User: How does a small binder grip a site where loops and helix edges put acidic side chains right beside prolines and other nonpolar groups? The target is a bacterial DUF2769 domain-containing protein, and the minibinder has 80 residues.

Target: MPRVEYNQDNAQKCQCGVCPVQTQSECVKNLMMKMKQMKAQMEQTPENKMPEPKDMPGLYCAIGKAYCQDLDPTKGCVCPTCDVWKENNLKSKYYCQKGNAEVIG

Starting binder: SALRFSPEQRRIIRELIRELERARSPEEIERILERYERRLRDVPPEKRERMFKIIRRILNSPGSSHNFKIRMIQWFFLNR

Co-folded model of the target and the binder:
Amino acid sequence: MPRVEYNQDNAQKCQCGVCPVQTQSECVKNLMMKMKQMKAQMEQTPENKMPEPKDMPGLYCAIGKAYCQDLDPTKGCVCPTCDVWKENNLKSKYYCQKGNAEVIG
Amino acid sequence: SALRFSPEQRRIIRELIRELERARSPEEIERILERYERRLRDVPPEKRERMFKIIRRILNSPGSSHNFKIRMIQWFFLNR
């Protein structure tokens, strides 16, 4: 079993969307826009479709390092306030920079 | 200890992913997985067992296309 599942329930709980490490990234802003466009079309498409990992601006604890290269790791990581982090007994931070929970815990 | 792999192991994992992508039946998938479990015997047993449990979990998850599952496996094991 992976430590953190890549699914819609965890995506909804994920706090990376408001994490200072990524919120100023231009690359992440573009991924957020892409996801917003996909959601706008959901009425005509199958529900609960997750984006491919490279297009996901979150759940790095599940999928590993961010595809985007312009995150700012000098900012404070909010993982300890995240329900995904708490529910899965994670102990590390900055998964977006370091890898998924299978790699760093 | 962690799910990190040598360059040679990563090459074998890329081959595994290509074969899984082409597979057309659950039976073919299982034959591929068994073959690659043998090819990765230099991976410590606990790490190898965990790897293949995760792969099977992804492949058996409901609601996702085969191609999406293959890209998940690729990202999960080869991105880091």
């Amino acid at each position: 079993m992976p430590r953190v599942e890549y699914n819609q329930d965890n995506a909804q709980k994920c706090q990376c969307g408001v994490c200072p490490v990524q919120t100023q990234s231009e690359c992440v802003k573009n991924l957020m826009m892409k996801m917003k466009q996909m959601k706008a079309q959901m009425e005509q498409t199958p529900e609960n479709k997750m984006p491919e990992p490279k297009d996901m601006p979150g759940l790095y604890c599940a999928i590993g390092k961010a595809y985007c290269q312009d995150l700012d790791p000098t900012k404070g990581c909010v993982c300890p306030t995240c329900d995904v982090w708490k529910e899965n007994n994670l102990k590390s931070k900055y998964y977006c920079q370091k890898g998924n929970a299978e790699v760093i815990g | 200890s962690a799910l990190r792999f040598s360059p040679e192991q990563r090459r074998i994992i890329r081959e595994l992913i290509r074969e899984l992508e082409r597979a057309r039946s659950p039976e073919e998938i299982e034959r591929i997985l068994e073959r690659y479990e043998r090819r990765l015997r230099d991976v410590p047993p606990e790490k190898r067992e965990r790897m293949f449990k995760i792969i099977r979990r992804i492949l058996n998850s409901p609601g996702s296309s085969h191609n999406f599952k293959i890209r998940m496996i690729q990202w999960f094991f080869l991105n880091r």

Reply: It has to cover nonpolar surface while giving nearby polar groups partners or access to water. All structures and binding outcomes here are computational estimates, with none measured. Each variant is built on the running best and compared with it.

User: Binder R57, in helix 3, lies against target M1 and P2 and forms a salt bridge with target E5. What does R57Y do?

Reply: It comes out far ahead in the prediction and becomes the running best. Tyrosine keeps target M1 and P2 and hydrogen-bonds to E5, while binder R4 and F76 gain contact with target V103 and N100, respectively. A rigid ring probably covers this patch better than flexible arginine.

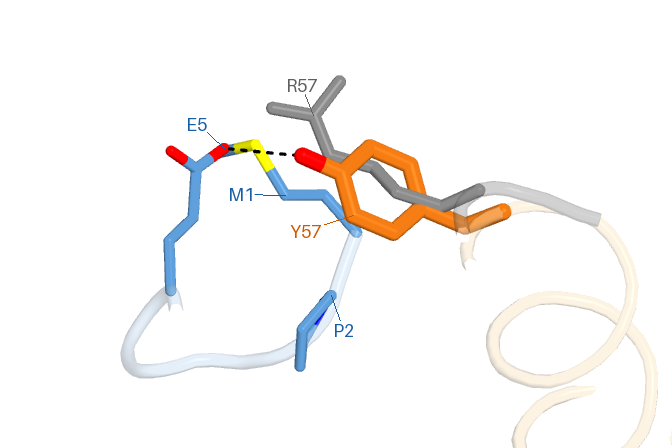
R57Y, with the old side chain gray, the new one orange, and target M1, P2 and E5 blue. Only one of the repeated predictions is pictured each time, with dashes for its possible hydrogen bonds; the discussion ignores those that don't recur across predictions.

User: Binder R80, at the chain's end, has no lasting target contact. How about R80N?

Reply: Predicted affinity is higher, so the mutation is carried forward. Asparagine hydrogen-bonds to the target's N100 backbone and touches V103, suggesting that a short amide fits here. Binder R71 also gains a salt bridge with target E52.

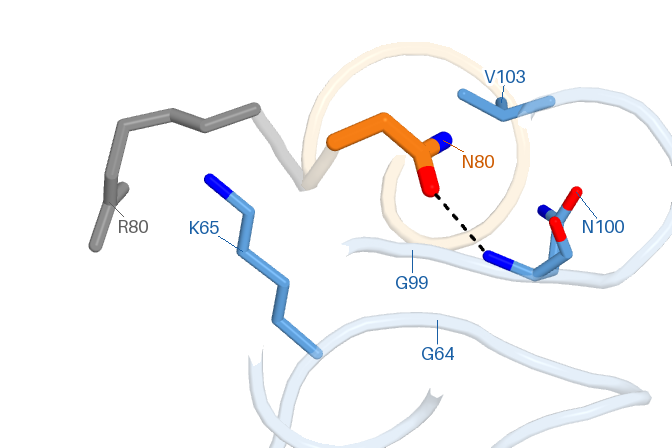
R80N beside target G64, K65, G99, N100 and V103.

User: Binder F68, in helix 4, covers target M50, P51 and E52, and binder loop residue N79 hydrogen-bonds to the target's K65 backbone. What about F68D with N79L?

Reply: The variant ranks far worse, with no reliable placement on the target. Aspartate may repel target E52, and leucine cannot form side-chain hydrogen bonds, but their effects cannot be separated.

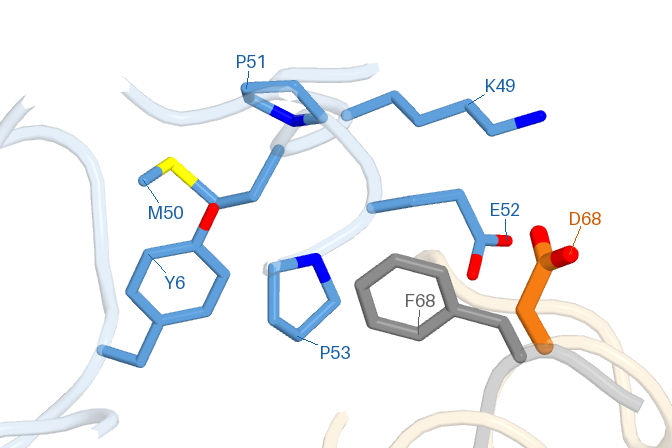
F68D near target Y6, M50, P51 and E52.

User: Binder I54, in helix 3, touches target P2 and E102. How does I54F fare?

Reply: It falls far behind in the prediction. The ring keeps only target P2, the binder shifts, and its R50 loses a hydrogen bond to target M1. Phenylalanine is probably too bulky here.

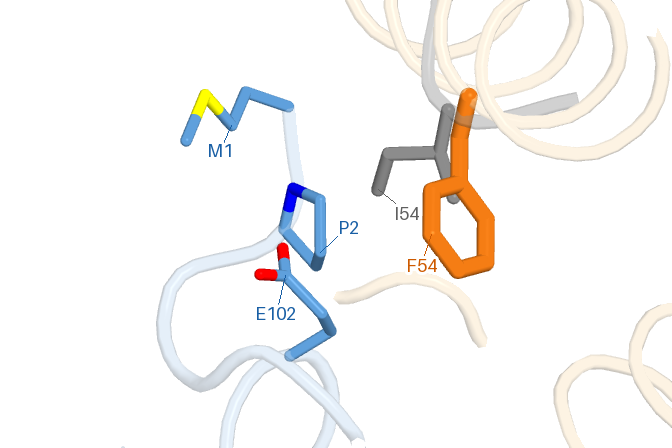
I54F with target M1, P2 and E102.

User: Binder W75, in helix 4, rests against target P53, K54, I63 and Y67. And W75F?

Reply: It ranks about level, so W75 stays. Phenylalanine reaches the same residues, suggesting that the smaller ring covers enough.

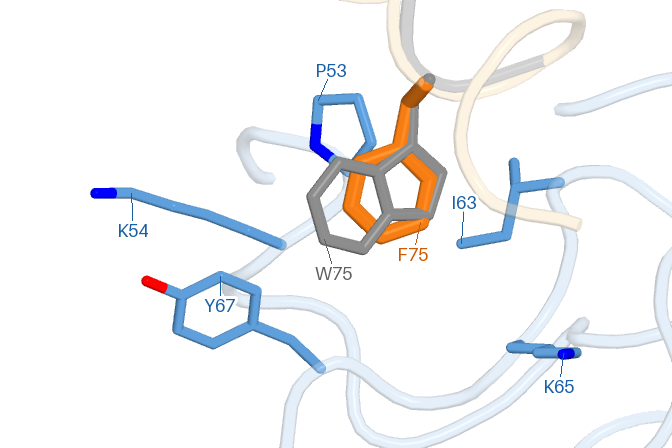
W75F among target P53, K54, I63 and Y67.

User: Binder H66, also in helix 4, makes no persistent target contact. What does H66A change?

Reply: Predicted affinity is essentially unchanged, and H66 remains. Alanine does not engage the target either, as expected outside the interface.

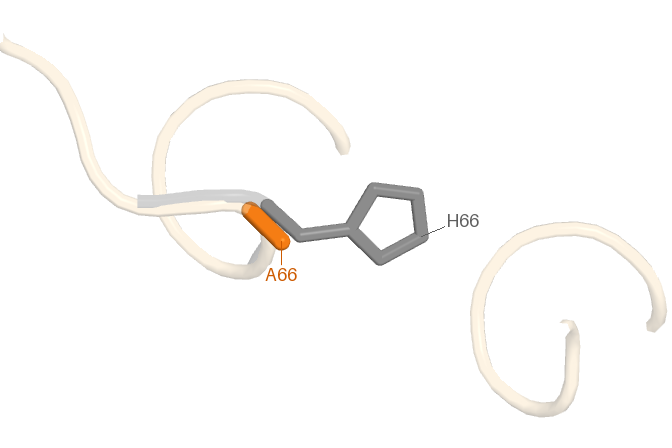
H66A, with no target residue near enough to draw.

User: Binder R50, in helix 3, hydrogen-bonds to the target's M1 backbone and pairs with the charge of target E102. What about R50I?

Reply: Predicted affinity is much lower. Isoleucine holds no contact, the binder moves, and its R4 and R71 lose target V103 and E52, respectively. Arginine's long, charged side chain seems to anchor the whole arrangement.

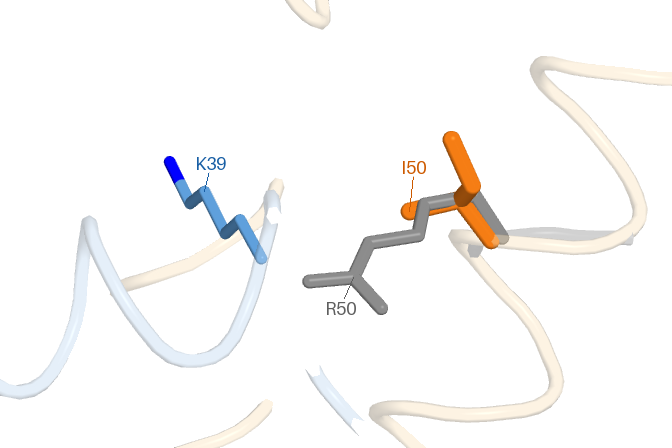
R50I near target K39, with the old binder superimposed on the new pose.

User: Binder Y57 covers target M1 and P2 and hydrogen-bonds to E5. How does Y57Q compare?

Reply: It ranks worse. Glutamine touches target M1 and bonds to its backbone but gives up P2 and E5. That bond apparently cannot make up for the ring's coverage.

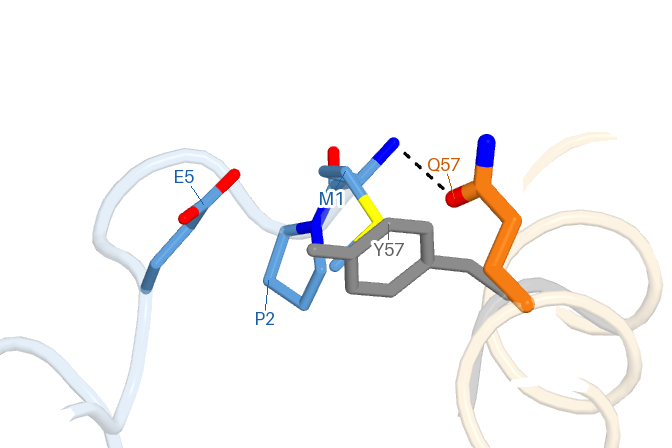
Y57Q beside target M1, P2 and E5.

User: Binder L3, in a loop, leans on target E102, with a hydrogen bond between their backbones. What if L3F accompanies Y57R, replacing the ring over target M1 and P2?

Reply: The pair comes out far behind in the prediction. Arginine restores the salt bridge to target E5, while phenylalanine touches E102 without the backbone bond. The earlier comparison at binder position 57 suggests that losing tyrosine contributes.

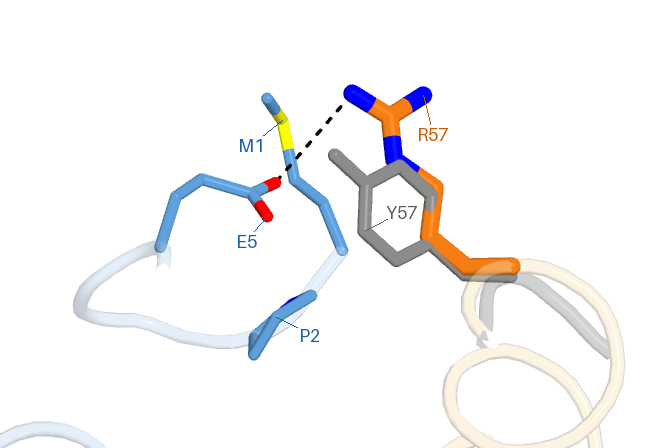
Y57R with target M1, P2 and E5.

User: Binder L3 meets target E102, and binder R71, in helix 4, contacts target E52 and pairs with its charge. What about L3G with R71Y?

Reply: This ranks far worse, and the model finds no dependable bound arrangement. Glycine may loosen the loop, and tyrosine removes a complementary charge. Either or both could be responsible.

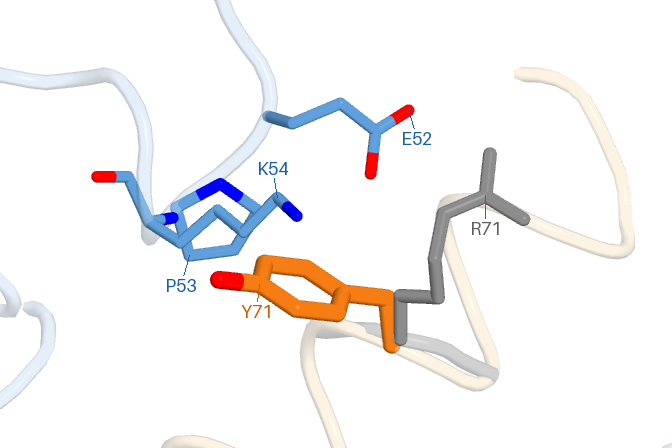
R71Y near target E52, P53 and K54, with the variant superimposed on the earlier pose.

User: Suppose L3F, beside target E102, is combined with W75F, on the patch around target I63?

Reply: Predicted affinity is lower. Binder F3 lacks the backbone bond to target E102, binder F75 misses target Y67, and binder R4 leaves target V103. Since W75F alone is about neutral, L3F is the likelier cause.

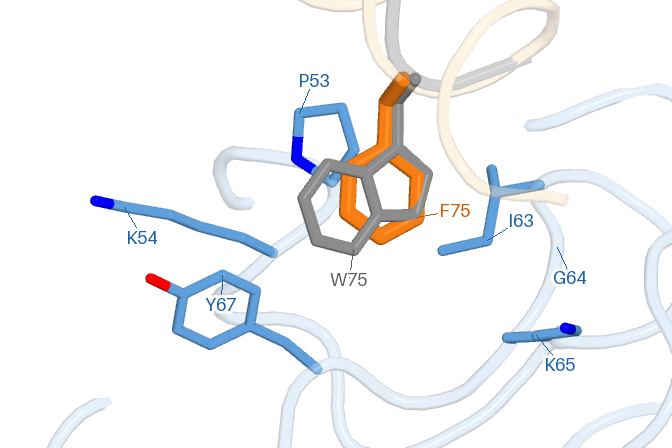
W75F beside target P53, K54, I63 and Y67.

User: And L3D with R71T, where the old residues contact target E102 and E52, respectively?

Reply: That variant comes out behind in the prediction. Aspartate disengages, perhaps repelled by target E102. Threonine still touches target E52 but cannot form a salt bridge. Neither mutation's share is isolated.

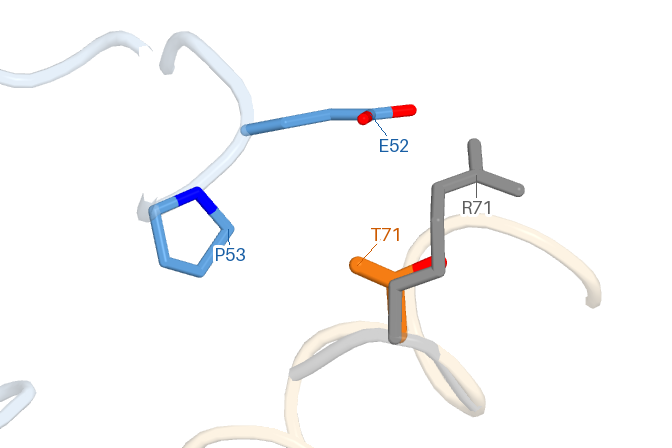
R71T beside target E52 and P53.

User: What does W75I do to the binder's contact with target P53, K54, I63 and Y67?

Reply: It ranks far worse. Isoleucine loses target K54 while keeping the others, and binder F76 loses contact with target N100. Given that phenylalanine is tolerated, a flat aromatic face seems to matter beyond hydrophobicity alone.

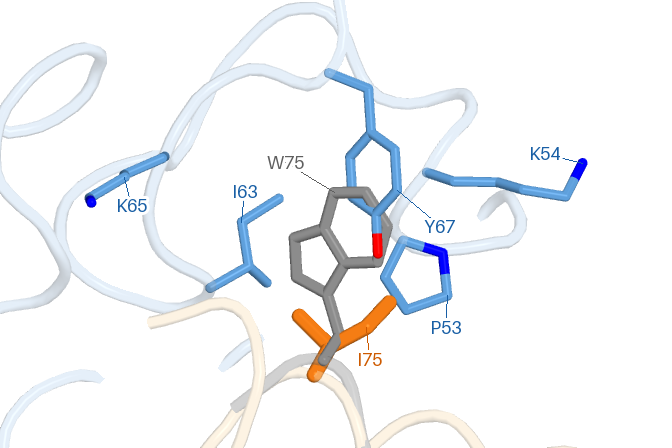
W75I among target P53, K54, I63 and Y67.

User: Binder R50 links target M1 and E102. How about R50W?

Reply: The prediction puts it far behind. Tryptophan touches target E102 but makes neither polar interaction, and binder L3 loses its backbone bond to that glutamate. Bulk apparently cannot replace arginine's charge and hydrogen bonding.

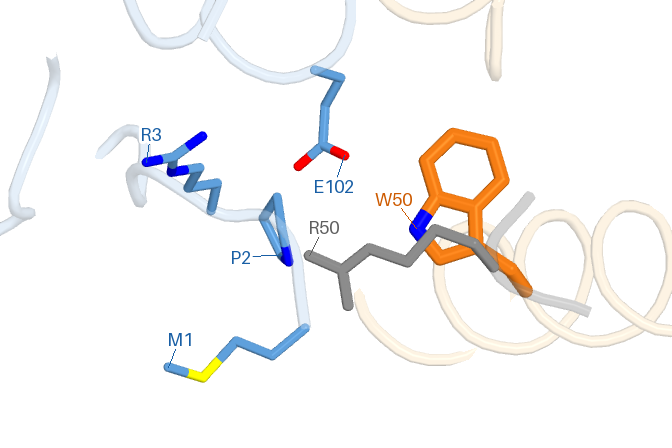
R50W with target M1, P2, R3 and E102.

User: Binder F76, in helix 4, touches target P2, N100 and E102, and its backbone bonds to N100. What happens with F76K plus R71Y, which replaces the partner of target E52?

Reply: Predicted affinity is far lower, and no trustworthy pose emerges. Losing the ring's packing and the salt bridge could both matter, though there are no contacts to confirm it.

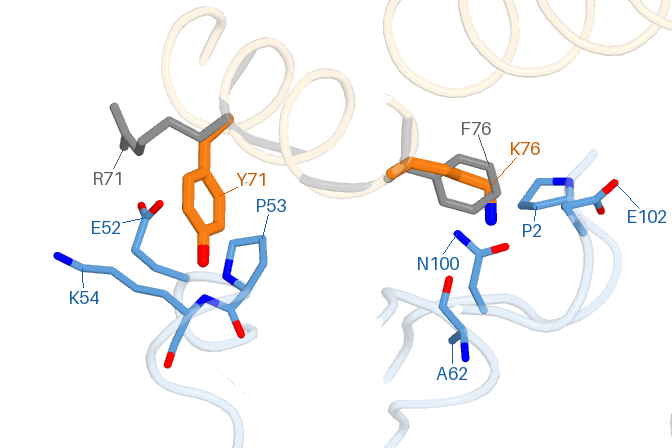
F76K and R71Y near target P2, E52, N100 and E102, with the variant superimposed on the earlier pose.

User: Binder F68 lies across target M50, P51 and E52. What about F68H?

Reply: The ranking hardly moves, so F68 stays. Histidine contacts only target E52 but adds a hydrogen bond to it, which may offset the lost packing.

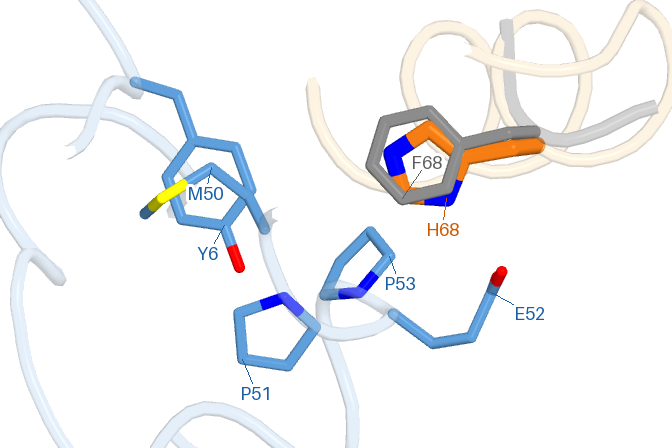
F68H near target M50, P51 and E52.

User: Binder A2, in a loop, grazes target E102 and V103, and binder M72, in helix 4, sits against target Y6, P53 and I63. How do A2S and M72F fare together?

Reply: They come out ahead in the prediction, and both join the running best. Serine hydrogen-bonds to the target's V103 backbone, phenylalanine keeps methionine's neighbours, and binder Y57 gains packing against target E5. The new bond, a snugger ring or both may explain it.

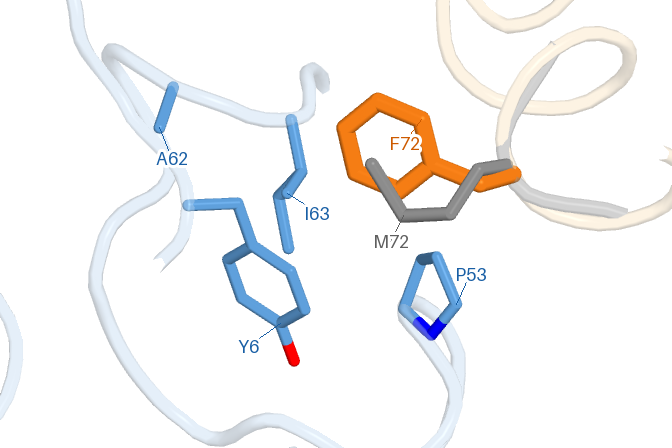
M72F among target Y6, P53, A62 and I63.

User: Binder R50 bonds to target M1 and E102, and binder I54 touches target P2 and E102. What about R50Q with I54V?

Reply: Together they rank far worse. Glutamine only brushes target E102, and valine retains only P2. Shorter side chains and the missing charge probably weaken the hold on that glutamate, in unknown proportions.

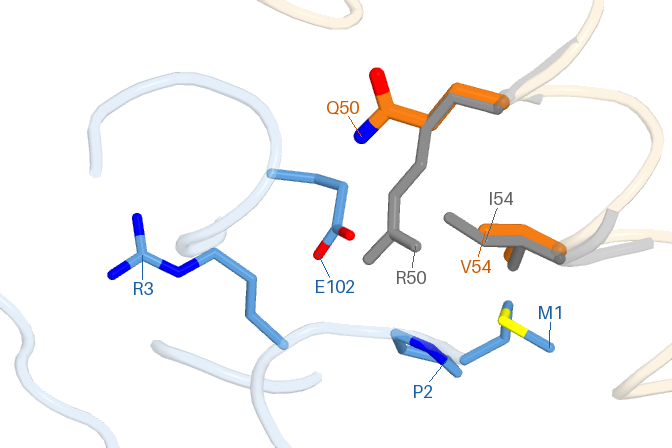
I54V and R50Q beside target M1, P2, R3 and E102.

User: Binder Y57 rests on target M1, P2 and E5, hydrogen-bonding to E5. What does Y57F do?

Reply: Predicted affinity is about the same, and Y57 stays. Phenylalanine keeps target M1 and P2 but loses E5, suggesting that the ring matters more than the hydroxyl.

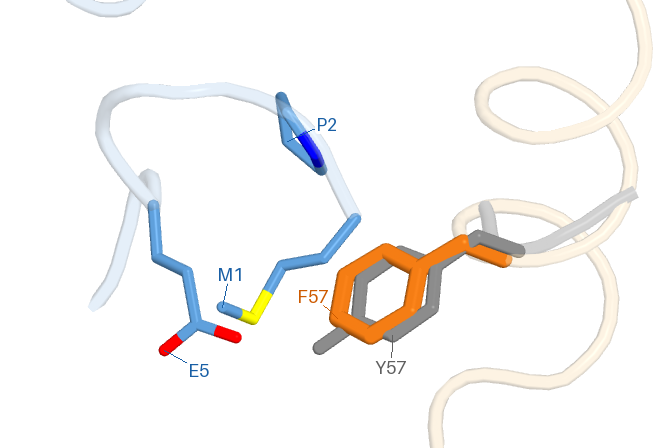
Y57F beside target M1, P2 and E5.

User: Which design ranks best overall?

Reply: The one carrying A2S, R57Y, M72F and R80N. It ranks far better than the start, with a confidently predicted interface.

Its sequence: SSLRFSPEQRRIIRELIRELERARSPEEIERILERYERRLRDVPPEKRERMFKIIRYILNSPGSSHNFKIRFIQWFFLNN

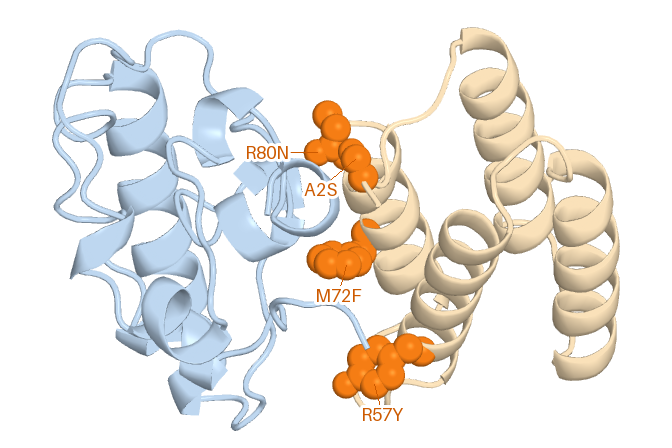
The final complex, with the target pale blue, the binder pale orange, and side chains that differ from the start as orange spheres.

User: What does this target want from a binder?

Reply: In binder helix 3, the predictions favor arginine at 50 to link target M1 and E102, isoleucine at 54, and an aromatic ring at 57 over target M1 and P2. In helix 4, they favor an aromatic at 75 and accept phenylalanine or histidine at 68. At the binder's tail, they favor asparagine at 80, reaching the target backbone. Support for the binder's hydrogen-bonding S2 and N79, nonpolar L3, F72 and F76, and positive R71 comes only from combined mutations.

The predictions argue against uncharged replacements at binder position 50, a bulky ring at 54, and losing the ring at 57 or 75. Less certainly, they also disfavor acidic side chains facing target E52 or E102.